Engineer: A loop phenylalanine on the target, a DUF1798 domain-containing protein, nestles against this antibody Fv. HC and LC denote the heavy and light chains, each numbered sequentially.
The target sequence is: MKNEALIQSSEKLMQYNNEANVKKRELTEYDFYKDMKPFVDMVDEELKKWKELAYKWIKEEKPKYIHVQQIDQVYDNLQTNVLQCFVNKGKGKRFFETHQAISYTLQNIVEQCK
The starting Fv is: VH: QVQLQESGPGLVKPSETLSLTCTVSGFNMLGYYLHWVRQAPGKGLEWLGVIIGLDFDFYNTPFTSRLTISVDTSKNQFSLKLSSVTAADTAVYYCARSGTPGFDHWGQGTLVTVSS VL: EIVLTQSPDFQSVTPKEKVTITCRASQSVGNLLHWYQQKPDQSPKLLIKHASTLQSGIPSRFSGSGSGTDFTLTINSLEAEDAATYYCQQEYSSPGTFGQGTKLEIK

Folding the sequences together gives this model.
Amino acid sequence: MKNEALIQSSEKLMQYNNEANVKKRELTEYDFYKDMKPFVDMVDEELKKWKELAYKWIKEEKPKYIHVQQIDQVYDNLQTNVLQCFVNKGKGKRFFETHQAISYTLQNIVEQCK
Amino acid sequence: QVQLQESGPGLVKPSETLSLTCTVSGFNMLGYYLHWVRQAPGKGLEWLGVIIGLDFDFYNTPFTSRLTISVDTSKNQFSLKLSSVTAADTAVYYCARSGTPGFDHWGQGTLVTVSS
Amino acid sequence: EIVLTQSPDFQSVTPKEKVTITCRASQSVGNLLHWYQQKPDQSPKLLIKHASTLQSGIPSRFSGSGSGTDFTLTINSLEAEDAATYYCQQEYSSPGTFGQGTKLEIK
């Protein structure tokens, strides 16, 4: 399938974005080494892979409504939210709006890769 | 080339605050875990704490009330402040970074002596 | 907190011999254990990460093994430059603890 690696990586990031959302809502206590670092590192590794795939896709296929700035925004915003889900437990309006924006862009990328 | 270097006063009086700065180069400091570790003379290594990003800081339990780690990205620096020091805080202090596995780069260390 | 206990505390060794240093954790750390070398008046240097992965630039005479609670650092055919203190470290649980160290001296 065309762009299968980018689709799979984008879907994995959507899963991680949802995991961060659950942690933000439900997390009460956590350990830096047991809980935070493994999740942050796993997301960072996938984000680096995804960013390379997405940049290549934009350069080669020039999708109509997705630009480099949106790739960079997902990269930066998901990195931030993955950290933020371990602090300020409870309600965070900006966190959840950012979560929704990440999800929207990733869904658009998956759709345009078909 | 990745480099870390500690700086600060080598002598601090008891009850005062020990303040050190680590200057980094060759990498984006916001993308790495940044640690402080110390070593009392003739003793082993003791992890003090870590910071990731601007304000996600975590401390070894005995230091939670006395230790602050902070980042200044405009100067490529992260800093350690340890309050209410005693002679037991005399040590060589190291800054270090970690990626996914282990502390792969360390500063050269700076000796801080707590004495009247 | 997880305590790392190294054995031996000190060993006097002959060049070209095989040296084994152990690290025992008070509870399982999986493979999240690292080994460092510290020569006199120098900062620690990462040797082995994740129990058994050799860090780039480290001589192949160094190797690591183990998982869970029992770990071993091995130096095959010791060189004079390997005289140093060796530390294990775990990154499984806070606080990230170091073993007490093992000092190797050359006979």

Analyst: Every structure and effect discussed here is a computed prediction, plausible but unverified by measurement.

Engineer: HC Phe56, in CDR-H2, rests against target Met36, Leu83, Gln84 and Val87. What happens to binding in the F56V variant?

Analyst: It likely goes up sharply. Valine keeps those contacts except Gln84, while HC Asp55 gains hydrogen bonds to target Gln84 and Lys89, and HC His35 meets target Phe32. A contact with target Tyr30 and a hydrogen bond to target Tyr33 are lost. The smaller hydrophobe may let the loop settle closer. This variant becomes the reference, the best so far, on which mutations are built and judged.

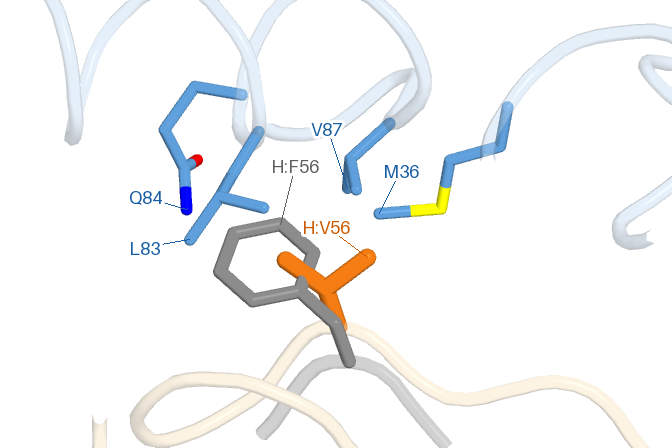
HC F56V, with the old side chain gray, the new one orange, and target Met36, Leu83, Gln84 and Val87 blue. In every panel, a dashed line is a polar contact in that particular model; the text follows the consensus of the predictions, so the two can differ.

Engineer: LC Ser94, in CDR-L3, hydrogen-bonds to target Asp31 through both backbone and side chain. True or false: S94V would boost affinity.

Analyst: False; predicted affinity falls steeply. No reliable bound arrangement emerges, but losing the hydroxyl that bonds to the aspartate is a plausible cause.

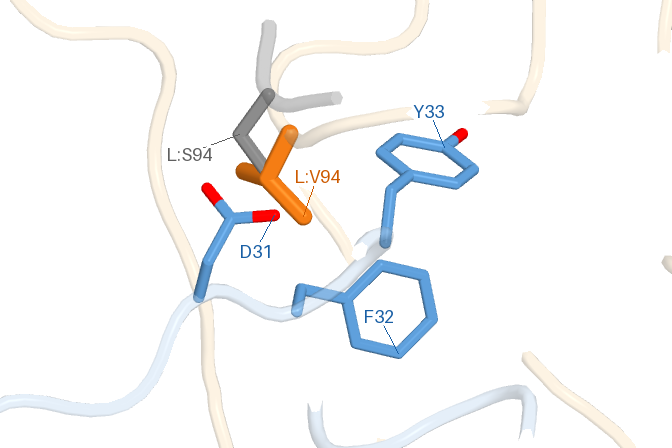
LC S94V laid onto the reference pose, beside target Asp31, Phe32 and Tyr33.

Engineer: LC S94Y offers target Asp31 a hydroxyl on a ring instead. Does the binder attach better?

Analyst: No, it is predicted to attach far less well. Its placement is uncertain, though tyrosine probably holds its hydroxyl too far out to replace serine's.

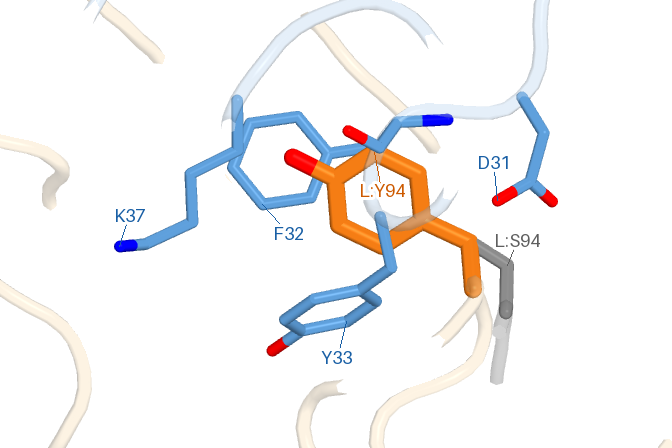
LC S94Y superimposed on the reference pose, with target Asp31, Phe32, Tyr33 and Lys37.

Engineer: HC Pro101, in CDR-H3, has no lasting contact with the target. What happens to binding with P101A?

Analyst: It likely goes up, and the mutation joins the reference. Alanine only grazes target Lys37, and HC His35 leaves target Phe32, so the contacts don't explain the gain. Removing proline's backbone constraint may help the loop fit.

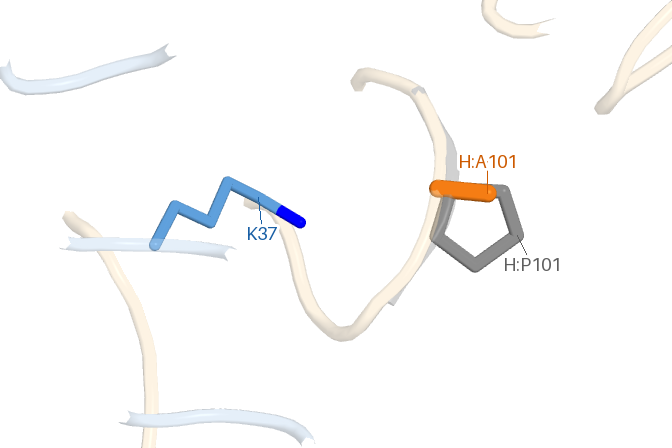
HC P101A beside target Lys37.

Engineer: HC Tyr33, in CDR-H1, lies against target Phe32, Lys37 and Asp41, and hydrogen-bonds to that aspartate. True or false: Y33K would raise affinity.

Analyst: False; modelled affinity drops sharply. Lysine forms a salt bridge with target Asp41 and still touches Phe32 and Lys37. Nearby HC residues gain packing, but HC Gly99 loses its backbone hydrogen bond to target Lys37. A charge pair apparently cannot replace the ring's broad, rigid surface.

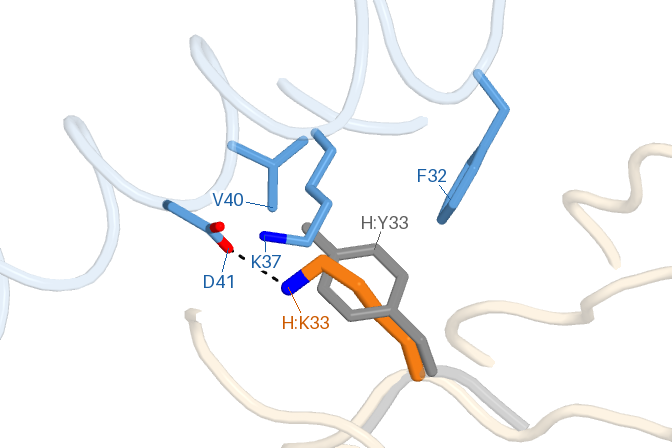
HC Y33K among target Phe32, Lys37, Val40 and Asp41.

Engineer: LC S94E puts an acid in place of the serine bonded to target Asp31. Does the binder attach better afterward?

Analyst: No, it is expected to attach less well. Glutamate keeps the backbone bond, touches target Asp31 and Phe32, and hydrogen-bonds to the latter's backbone. However, it brings negative charge close to the aspartate, which probably adds to the cost of losing serine's hydroxyl.

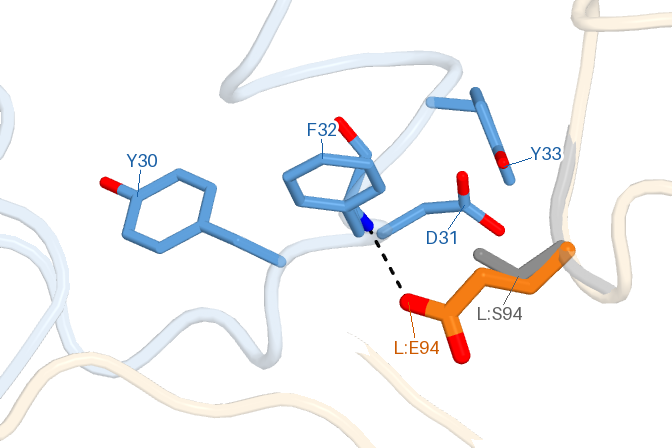
LC S94E with target Tyr30, Asp31, Phe32 and Tyr33.

Engineer: HC Phe103, in CDR-H3, just brushes target Tyr33. What does F103Y do to binding?

Analyst: It likely stays put, so the reference keeps phenylalanine. The added hydroxyl hydrogen-bonds to target Tyr33, perhaps only repaying the cost of shedding its water.

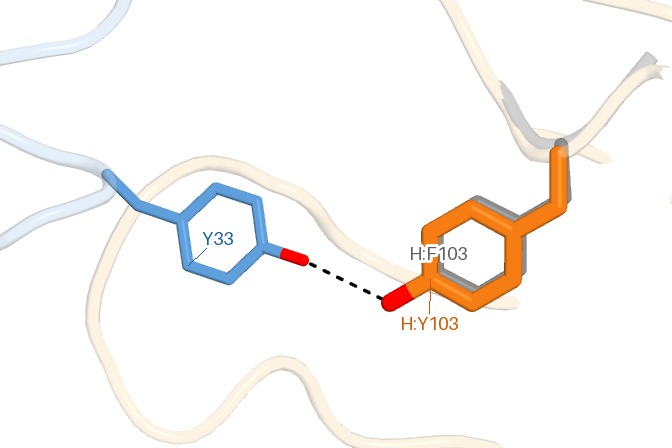
HC F103Y next to target Tyr33.

Engineer: LC Gly96, in CDR-L3, also makes glancing contact with target Tyr33. True or false: G96Q would boost affinity.

Analyst: False; computed affinity goes down a long way. There is no dependable structure to read contacts from. Glutamine may lack room here, or the loop may need glycine's backbone freedom.

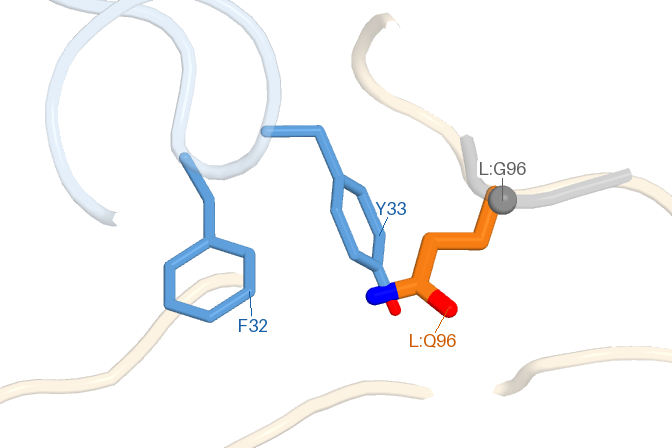
LC G96Q laid onto the reference pose, near target Phe32 and Tyr33.

Engineer: HC Ser98, in CDR-H3, scarcely reaches target Lys37. Does the binder attach better after S98A?

Analyst: No, it is predicted to attach about as before, and serine stays. Alanine makes no consistent target contact, and the hydroxyl seems to contribute little.

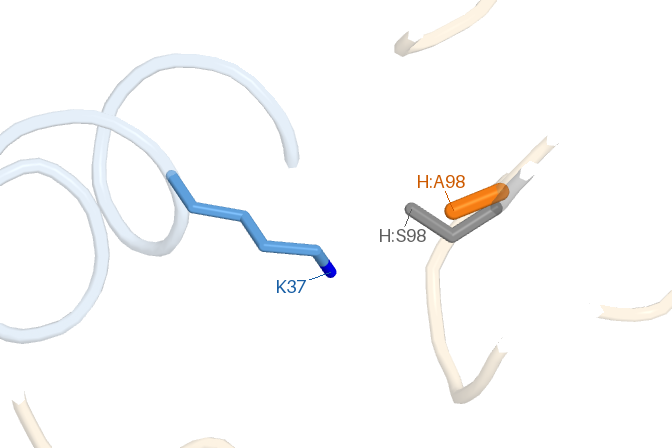
HC S98A near target Lys37.

Engineer: LC S94R replaces the serine bonded to target Asp31 with a positive side chain. What happens to binding?

Analyst: It likely falls steeply. The bound arrangement is too uncertain to show any salt bridge. Although the charges are complementary, arginine may simply be too long for this position.

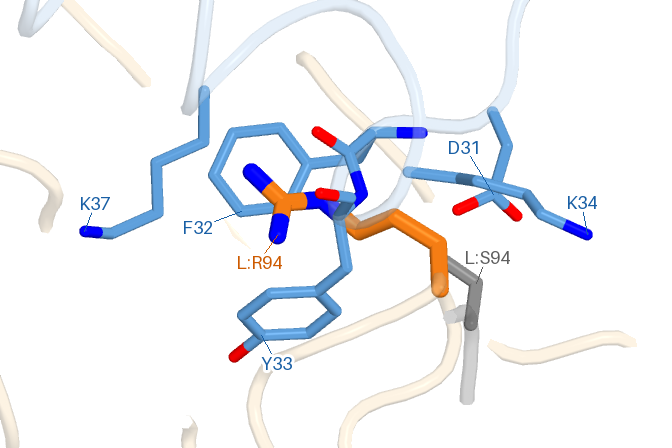
LC S94R superimposed on the reference pose, with target Asp31, Phe32, Tyr33, Lys34 and Lys37.

Engineer: HC Asp55, in CDR-H2, hydrogen-bonds to target Gln84. True or false: D55E would improve affinity.

Analyst: False; predicted affinity stays level, and aspartate remains. Glutamate makes the same bond, while LC Ser93 slips away from target Lys34. Either acid's length seems adequate to reach the glutamine.

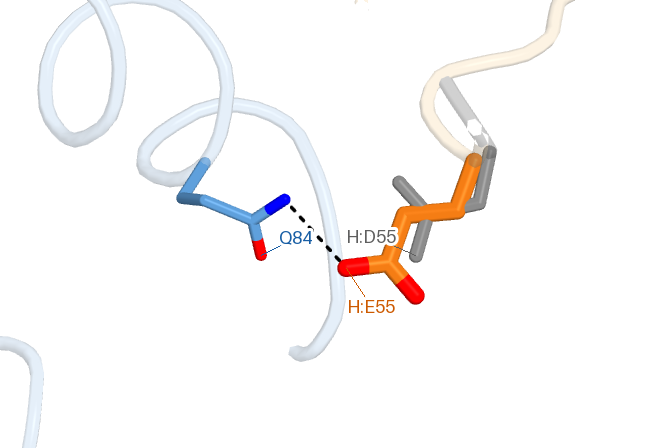
HC D55E beside target Gln84.

Engineer: LC Tyr92, in CDR-L3, leans on target Lys34. Does Y92L make the binder attach better?

Analyst: No, modelled attachment is about the same, so the reference stands. A hydrogen bond between backbones replaces the packing against target Lys34, and HC His35 regains target Phe32. These changes may offset each other.

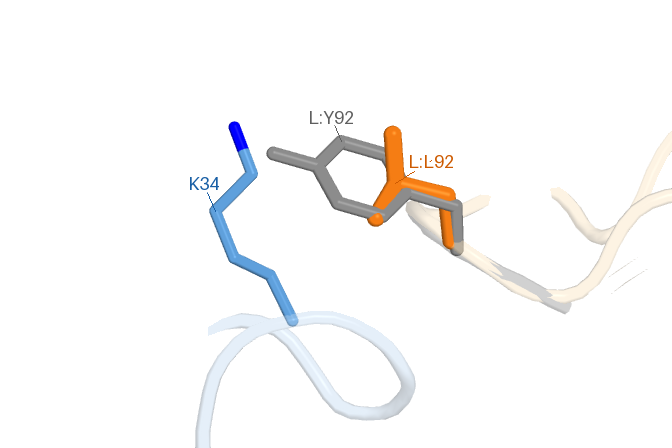
LC Y92L next to target Lys34.

Engineer: LC Y92F keeps the ring that meets target Lys34 and removes its hydroxyl. What happens to binding?

Analyst: It likely stays put, and tyrosine is retained. Phenylalanine both rests on the lysine and bonds to it backbone to backbone. Together with leucine, this suggests that neither hydroxyl nor ring is essential.

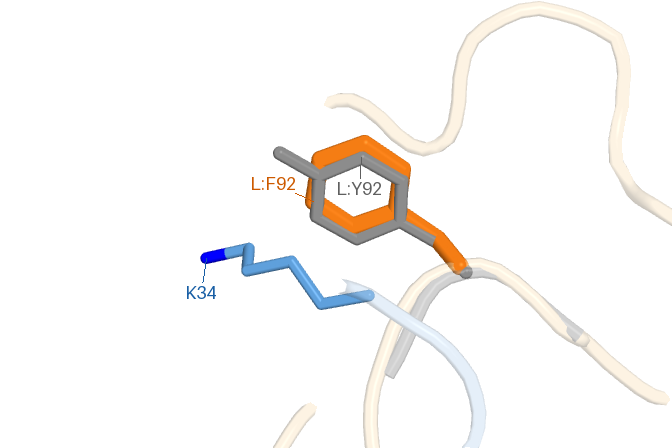
LC Y92F beside target Lys34.

Engineer: HC Ile52, in CDR-H2, touches target Leu83. True or false: I52R would boost affinity.

Analyst: True, predicted affinity goes up, and this becomes the reference. Arginine keeps target Leu83, adds Met36 and forms a salt bridge with Asp44, all on helices. Its hydrocarbon stem probably does isoleucine's job while its charged tip reaches the acid.

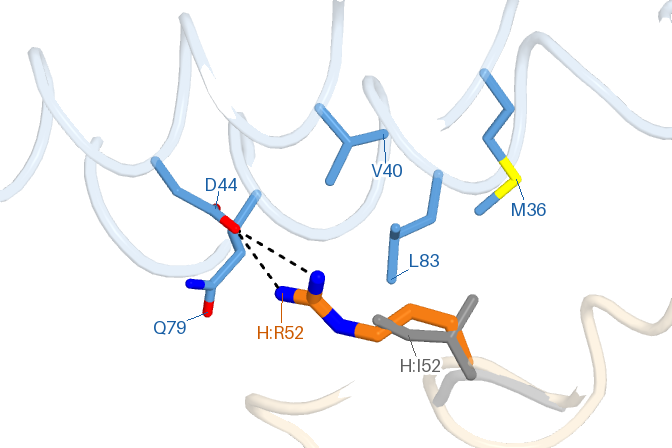
HC I52R among target Met36, Val40, Asp44, Gln79 and Leu83.

Engineer: LC S94K exchanges the hydroxyl bonded to target Asp31 for an amine on a flexible chain. Does the binder attach better?

Analyst: No, it is expected to attach less well. Only the backbone bond to the aspartate survives, with no salt bridge. HC Trp47 also loses target Tyr33, and HC Asp57 loses its salt bridge to target Lys89, suggesting that the longer side chain shifts the interface.

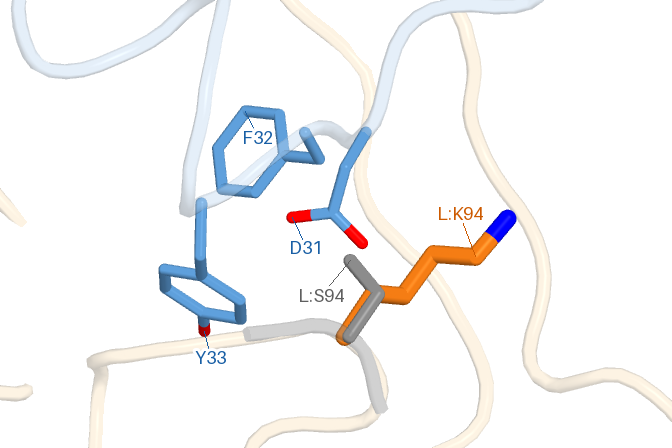
LC S94K with target Asp31, Phe32 and Tyr33.

Engineer: In the current reference, LC Ser94 still bonds to target Asp31. What happens to binding with S94Y on this background?

Analyst: It likely goes down sharply again. Tyrosine keeps just the backbone bond. HC Trp47 parts from target Tyr33, HC Val56 from target Val87, and HC Asp55 loses its backbone bond to target Lys89. Bulk here may lever the heavy chain out of position.

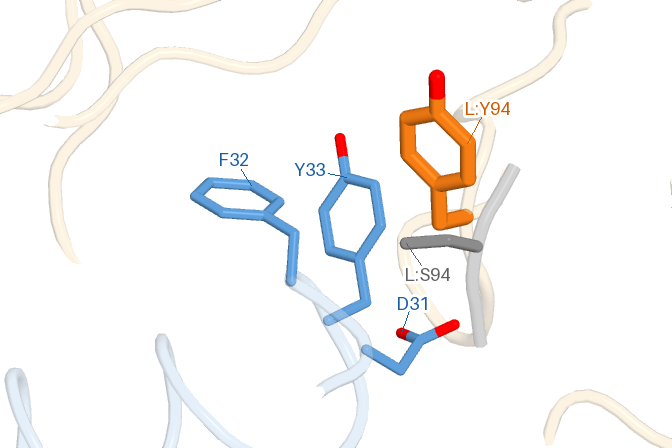
LC S94Y beside target Asp31, Phe32 and Tyr33.

Engineer: Which design comes out best overall?

Analyst: The one combining HC F56V, P101A and I52R, which is predicted to bind far better than the start.
Its sequence is: VH: QVQLQESGPGLVKPSETLSLTCTVSGFNMLGYYLHWVRQAPGKGLEWLGVIRGLDVDFYNTPFTSRLTISVDTSKNQFSLKLSSVTAADTAVYYCARSGTAGFDHWGQGTLVTVSS VL: EIVLTQSPDFQSVTPKEKVTITCRASQSVGNLLHWYQQKPDQSPKLLIKHASTLQSGIPSRFSGSGSGTDFTLTINSLEAEDAATYYCQQEYSSPGTFGQGTKLEIK

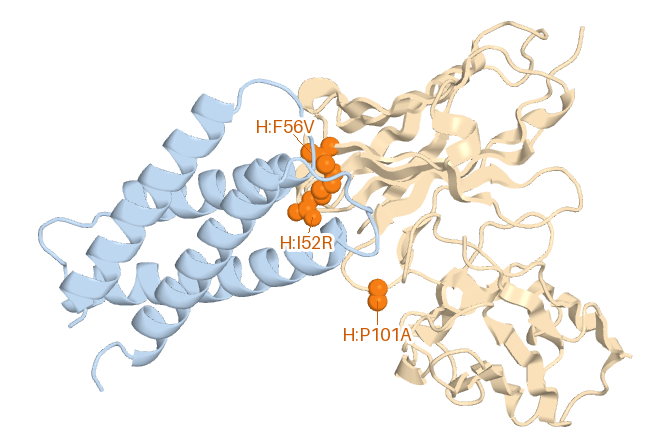
The whole final complex, with the target pale blue, the binder pale orange, and HC Arg52, Val56 and Ala101 as orange spheres.

Engineer: What does this target want from a binder?

Analyst: The predictions favor a compact hydrophobe at HC 56 against target Met36, Leu83 and Val87, and arginine at HC 52 to combine packing with a salt bridge to target Asp44. Acids at HC 55 and 57 suit target Gln84 and Lys89. Aromatic residues line the rest: HC Tyr33 and Phe58 meet target Phe32, and HC Trp47 meets target Tyr33. In CDR-H3, which holds target Lys37 through backbone bonds, alanine is preferred to proline at HC 101.

They also favor keeping LC Ser94, whose short hydroxyl side chain suits target Asp31, and LC Gly96. The changes at HC 55, 98 and 103 and LC 92 make little predicted difference. The things to avoid are larger residues at LC 94, whatever their charge, glutamine at LC 96, and trading the ring of HC Tyr33 for lysine.